The target is 6,7-dimethyl-8-ribityllumazine synthase from Bacteroidota.

Target sequence: MSTTDLSHYDPSQVPSGEKKKVTIIVSEWNSDITFALRDGAVKTLREFGVREDDIVVRYVPGSFELLYATAKTLQFGNCDAIIVLGSIIRGETPHFDYISESVMVNLGNLNTHTKQLSGSTYVPIINGVLTTNDKQQALDRAGGKLGNKGVEAAVTALKMLRF

Starting minibinder sequence: GEEEYEEMFKETIRLISQYLNELMSGEITVTEEQFDRVFELFFKAVGSFEAKDYGAQEIYFNALQAELDEIRQ

The two are predicted to dock like this:
Amino acid sequence: MSTTDLSHYDPSQVPSGEKKKVTIIVSEWNSDITFALRDGAVKTLREFGVREDDIVVRYVPGSFELLYATAKTLQFGNCDAIIVLGSIIRGETPHFDYISESVMVNLGNLNTHTKQLSGSTYVPIINGVLTTNDKQQALDRAGGKLGNKGVEAAVTALKMLRF
Amino acid sequence: GEEEYEEMFKETIRLISQYLNELMSGEITVTEEQFDRVFELFFKAVGSFEAKDYGAQEIYFNALQAELDEIRQ
């Protein structure tokens, strides 16, 4: 079995998601990629016991809207974990790369302070945003030859929820 | 020229990053309406820059700064 497969994991090491609420925030930019990521994440969460009614999927047009929706969900939402799914292709526009890097840094910063924004409850943010040099590299990681980053993100979310 | 509006765009991004850091640190607190208003102005400033509507960009950038100043009081 290849160790480079994003969808490879030991099912016995994945905690149950029963009674957990998960918000998935999906960028519509590059939707052929991001909707594949979403499908992988949703399927995996359900496989491990997260009820369909406890998975909330929110769609945003693009990269900065991912940041907006994540921060809003932390500040005003009600969920146990947030999975963020997007696809950013470097080098297509200079402004796009700058915007995308800023989003990634801010998502990281939000994750280090989730308890403060959500009160005393820890809400992990799982960053499933692909940053690649071209579209094929993103497709490879959205269910292609390198697996599905959305599956990996869901497994990570479930592991973070066991605390 | 166009360079000054590109710098305004970069400053707009810096302002939103600073705002989020202040929220995360607890330095400020906001209502949901204030939170949405800040991002509304941010998106309008960015969108105006992308459309090369520099007059609108400047208006929304200044409004964003004013809203952030109000929140910090």

All structures and binding effects described here are computed predictions, not measurements.

## Mutant 1: E32D

Applied to the starting binder, E32D is predicted to be highly detrimental to binding. In binder helix 2, E32 forms a salt bridge with target K72 and rests against both K72 and F76. Aspartate, one methylene shorter, keeps the salt bridge but loses the packing, which suggests that reach matters here as well as charge.

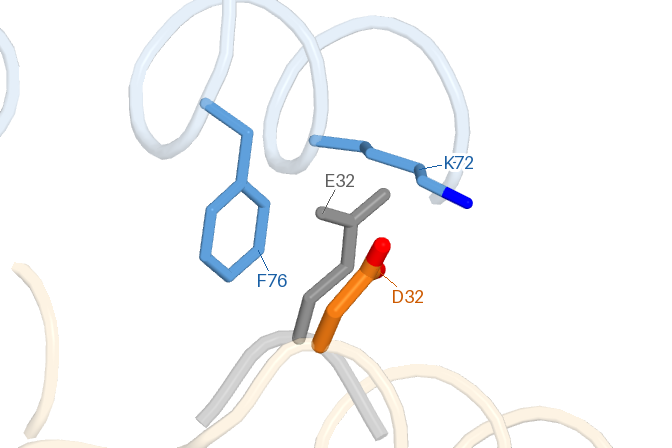
E32D beside target K72 and F76, with the old side chain in gray, the new one in orange and target residues in blue. Only one of the repeated predictions is pictured each time, with dashes for its possible hydrogen bonds; some don't hold up in repeat predictions, and the text doesn't count them.

## Mutant 2: F35H

Comparing F35H with the running best, the predicted advantage goes to the running best. F35, in helix 2, lies against target Y68, A71, K72 and F76. Histidine loses F76 while gaining hydrogen bonds to target Q75 and the Y68 backbone. These apparently do not repay the cost of putting a polar ring in a largely nonpolar site.

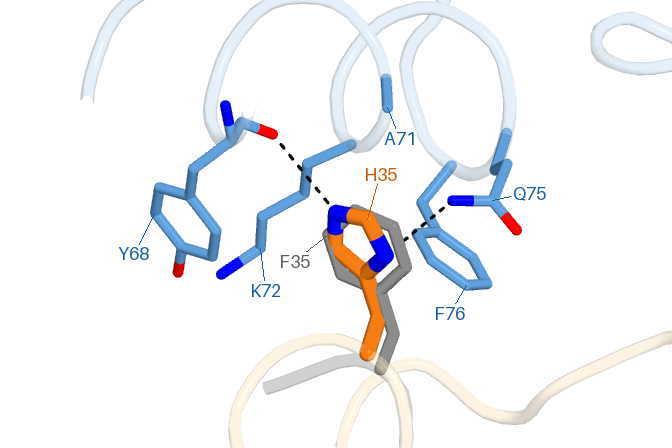
F35H with target Y68, A71, K72, Q75 and F76.

## Mutant 3: F9Y/I13E/S17A

In this model, the helix 1 substitutions F9Y/I13E/S17A leave the binder worse at binding. Position 9 shifts from target H95 and I99 to Y98. Position 13 trades packing against target F64 and Y98 for a hydrogen bond to S102, and A17 loses serine's hydrogen bond to target N106. Binder K10 and F49 also lose contacts, so no single cause can be assigned.

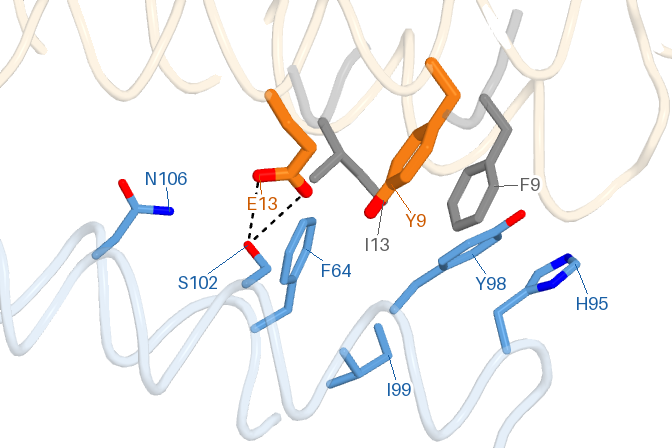
I13E and F9Y with target F64, H95, Y98, I99, S102 and N106.

## Mutant 4: E6Q/D36N/F49I

The model indicates that E6Q/D36N/F49I greatly weakens the interface. Binder E6 in helix 1 and F49 in helix 2 both lean on target H95, whereas Q6 only grazes it and I49 makes no lasting contact. In helix 2, neutral N36 keeps the hydrogen bond to target Y68 but loses the salt bridge to K72. Any of these losses could contribute.

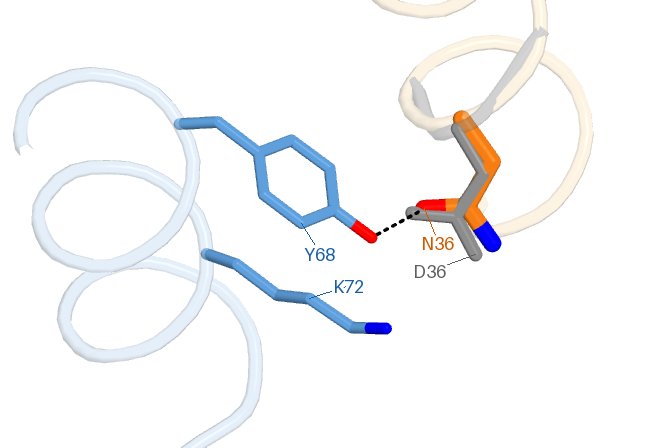
D36N with target Y68 and K72.

## Mutant 5: I13Y

I13Y is predicted to be detrimental to binding. Tyrosine retains isoleucine's contacts with target F64 and Y98 and adds I99 and S102. The contacts alone do not explain the decline, although a large, rigid ring may fit poorly here.

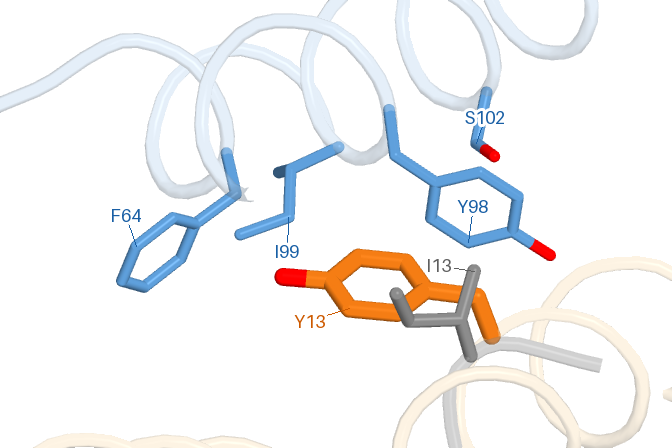
I13Y with target F64, Y98, I99 and S102.

## Mutant 6: E6H/M24A/F39V

Between E6H/M24A/F39V and the running best, the latter holds a large predicted advantage. Before substitution, binder E6 meets target H95, M24 in helix 1 meets target N109, L110, H113 and L117, and F39 in helix 2 meets target Y68. The mutant cannot be placed reliably on the target, so its contacts offer no explanation.

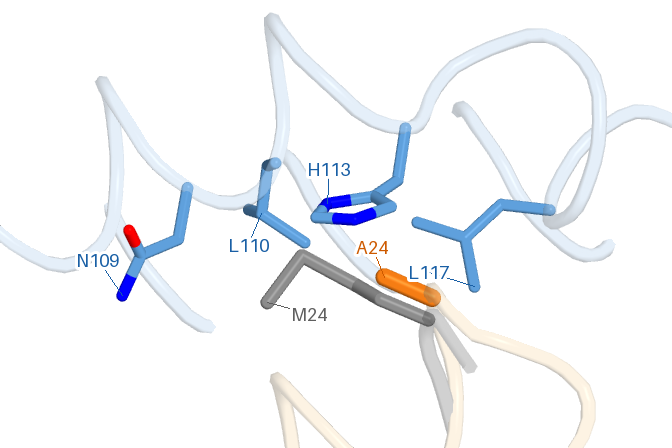
M24A with target N109, L110, H113 and L117.

## Mutant 7: N21D/D36S/F49D

In this model, N21D/D36S/F49D appears to leave the binder far worse at binding. N21, in helix 1, only brushes target N109, but D36 engages target Y68 and K72, and F49 lies against target H95. Removing the charge at 36 or the ring at 49 could be costly, though no dependable binding geometry emerges to support either idea.

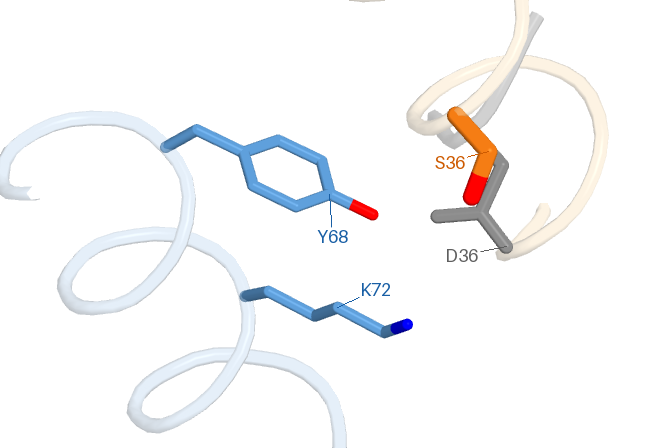
D36S with target Y68 and K72.

## Mutant 8: I13F/E32F/E50W

According to the model, I13F/E32F/E50W sharply weakens the interface. Position 13 moves from target F64 and Y98 to I99 and S102. F32 still touches target F76 but loses K72, salt bridge included. In helix 2, W50 settles against target I99, which E50 scarcely reaches. The lost contacts may outweigh the new ones, but the three effects cannot be separated.

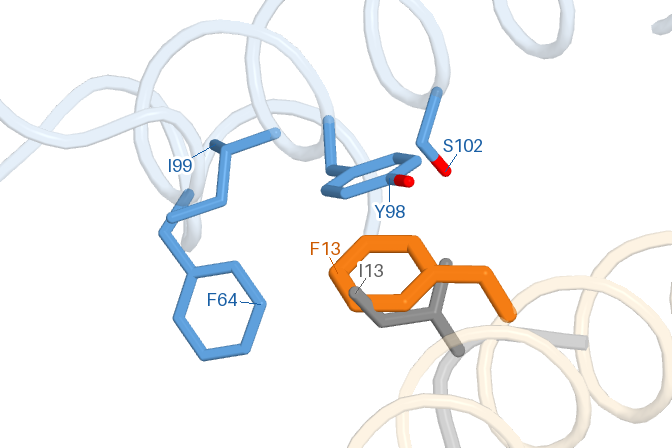
I13F with target F64, Y98, I99 and S102.

## Mutant 9: M24A

Applied alone, M24A is predicted to be beneficial, and this mutant replaces the starting design as the running best. Methionine touches target N109, L110, H113 and L117, while alanine keeps only H113. Contacts do not explain the gain; perhaps a small side chain lets helix 1 seat more comfortably. The decline in mutant 6 therefore probably involves E6H, F39V or the combination of substitutions.

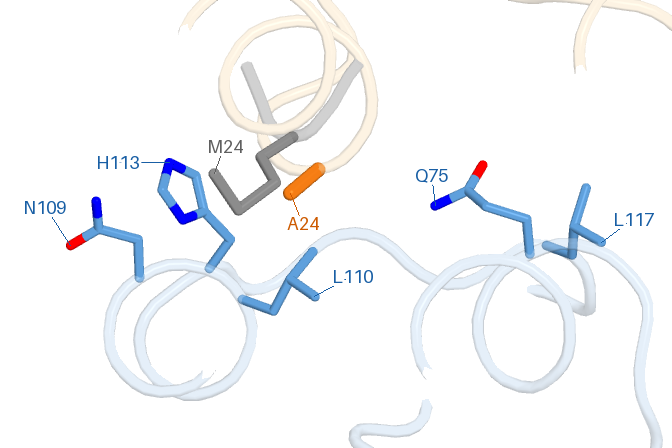
M24A with target Q75, N109, L110, H113 and L117.

## Mutant 10: S17T/L23F/F35L

With S17T/L23F/F35L set against the running best, the predicted advantage goes to the mutant, and all three substitutions are carried forward. T17 keeps the hydrogen bond to target N106 and, with its extra methyl group, adds packing there. In helix 1, L23 hardly reaches target Q75, whereas F23 spans A71, Q75, L110 and L117. L35 gives up target Y68 but retains A71, K72 and F76.

New hydrogen bonds also join binder K10 to target Y98, binder A24 to target T114 (backbone to backbone), and the binder's V30 backbone to target Q75. Binder F9 loses target I99. The broader packing of F23 is a plausible source of the gain, but it is not tested alone.

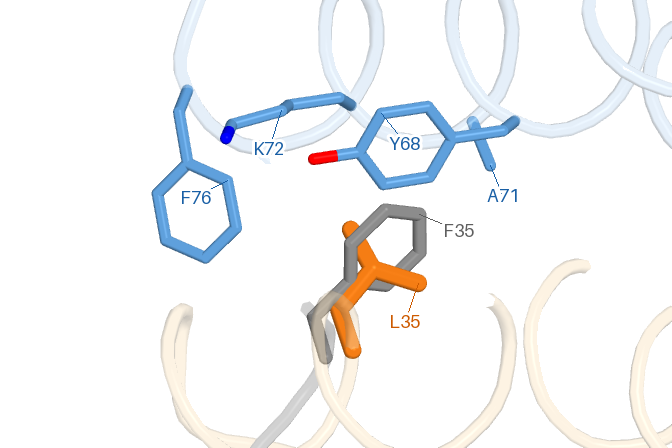
F35L with target Y68, A71, K72 and F76.

## Mutant 11: A24Q

In this model, A24Q leaves the binder less able to bind. Glutamine preserves the contacts with target H113 and T114, reaches N109 and L110, and hydrogen-bonds to T112. Elsewhere, binder I13 regains target Y98 while binder K10 loses its hydrogen bond to it. Both glutamine and methionine touch more of the target than alanine yet fare worse, suggesting that space is limited.

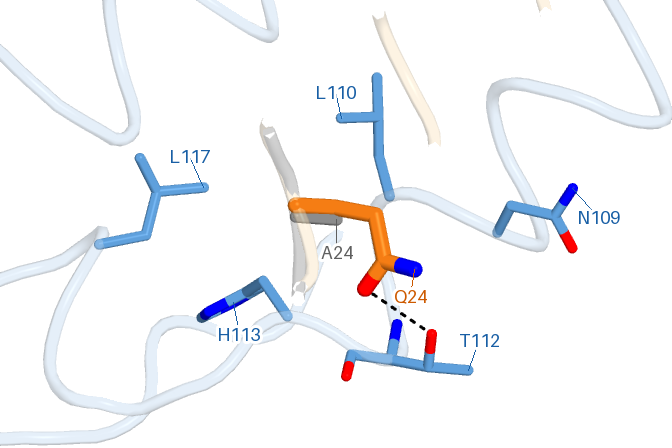
A24Q with target N109, L110, T112, H113 and L117.

## Mutant 12: T17S/F23L/A24M

The model finds that T17S/F23L/A24M weakens the interface. S17 retains only its hydrogen bond to target N106, and L23 touches only target Q75. M24 spreads over target L74, L110, H113 and L117 but loses the backbone bond to T114. The hydrogen bonds from binder K10 and V30 disappear, although I13 regains target Y98. This mutant is simply the starting design plus F35L, so that substitution alone does not reproduce the running best.

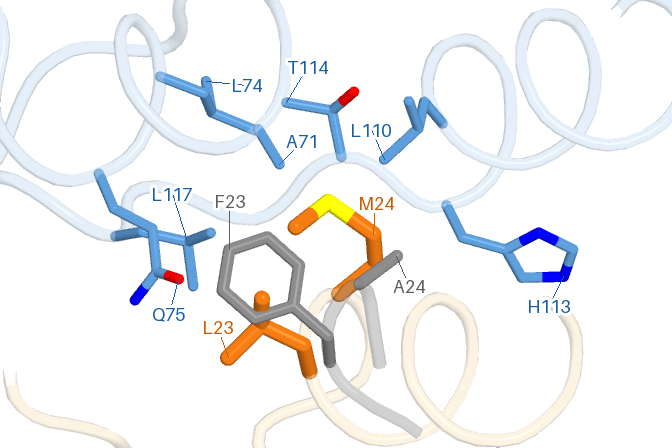
A24M and F23L with target A71, L74, Q75, L110, H113, T114 and L117.

## Mutant 13: D36M

D36M is predicted to be strongly detrimental to binding. Methionine still lies against target Y68, which binder L35 now also touches, but both the hydrogen bond to Y68 and the salt bridge to target K72 are gone. This isolated change suggests that the polar interactions matter, consistent with mutants 4 and 7.

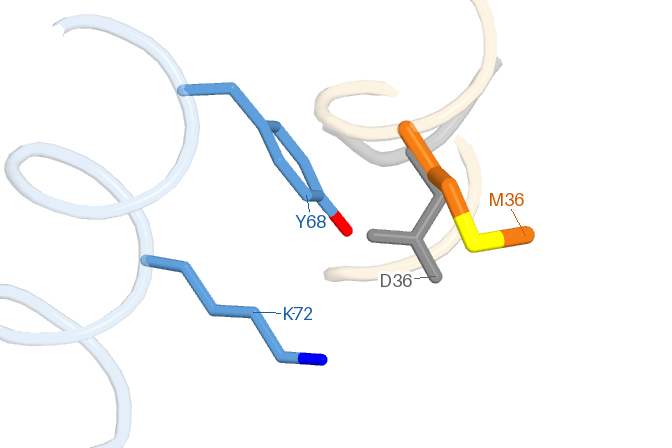
D36M with target Y68 and K72.

## Mutant 14: I13L

Compared with the running best, I13L has the predicted advantage and is carried forward. In this background I13 touches only target F64, while leucine also reaches Y98 and S102. The two side chains are isomers, so moving the branch outward probably improves the fit without the bulk of an aromatic ring or the charge of glutamate.

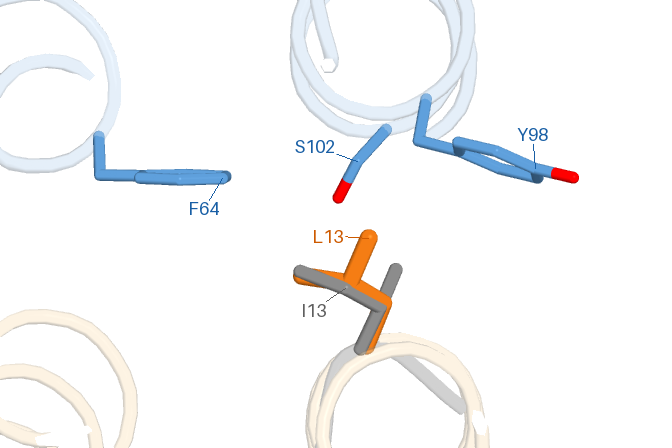
I13L with target F64, Y98 and S102.

## Mutant 15: F39Y

In this model, F39Y appears to make binding much worse. Both rings rest against target L67 and Y68. Binder L35 exchanges target F76 for Y68, and binder A24 gains target L110, but these shifts do not clearly explain so large a loss. The added hydroxyl may be crowded, or buried without a partner.

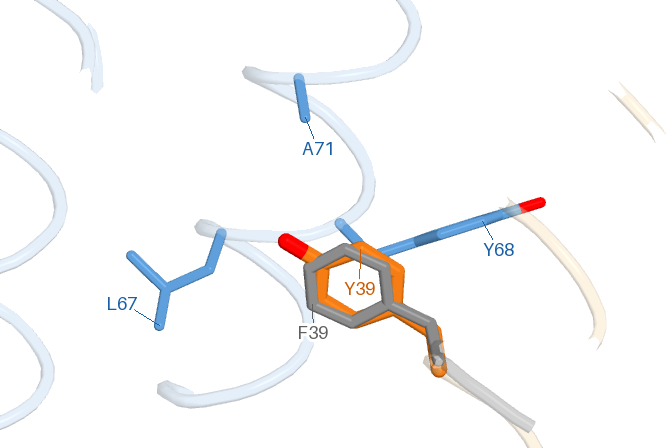
F39Y with target L67, Y68 and A71.

## Mutant 16: E50K

The model suggests that E50K leaves the interface about as strong as before, and the substitution is not kept. Glutamate and lysine both merely skim target I99, which may be why reversing the charge has little effect.

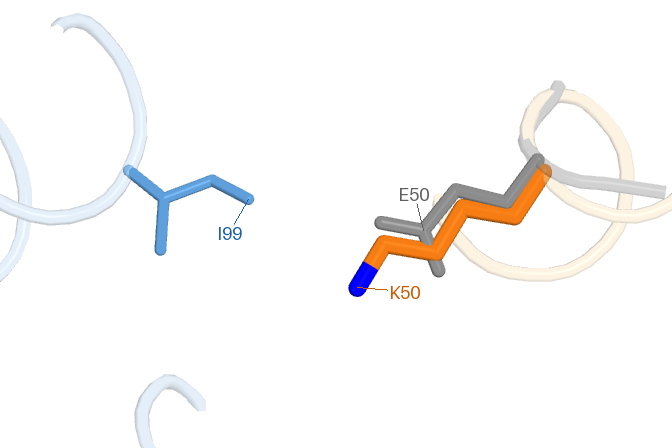
E50K with target I99.

## The final design

The overall best is mutant 14, which carries I13L/S17T/L23F/M24A/F35L. It is predicted to bind far better than the starting design, through a confidently modelled interface.

Final sequence: GEEEYEEMFKETLRLITQYLNEFASGEITVTEEQLDRVFELFFKAVGSFEAKDYGAQEIYFNALQAELDEIRQ

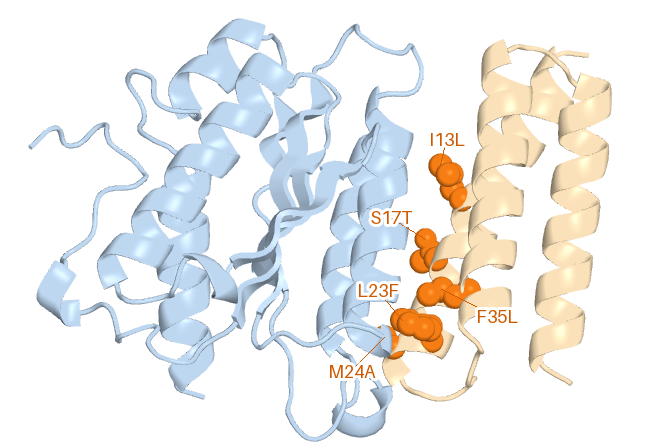
The final complex, with the target in pale blue, the binder in pale orange and side chains that differ from the start as orange spheres.

Along binder helix 1, the predictions favor side chains matched to the available space: leucine at 13 against target F64, Y98 and S102, and a small alanine at 24 beside target H113. They also favor, as a group, threonine at 17 bonded to target N106, phenylalanine at 23 reaching target L110 and L117, and a nonpolar leucine at 35 in helix 2.

Elsewhere in helix 2, they favor glutamate at 32 and aspartate at 36, both paired with target K72, and phenylalanine at 39 against target L67 and Y68. Binder L20, F42, F43 and V46 supply further nonpolar contacts but remain untested. The predictions argue against shortening E32, removing either negative charge, enlarging position 24, placing an aromatic ring at 13, or adding polarity at 35 or 39, even when a substitution creates new contacts.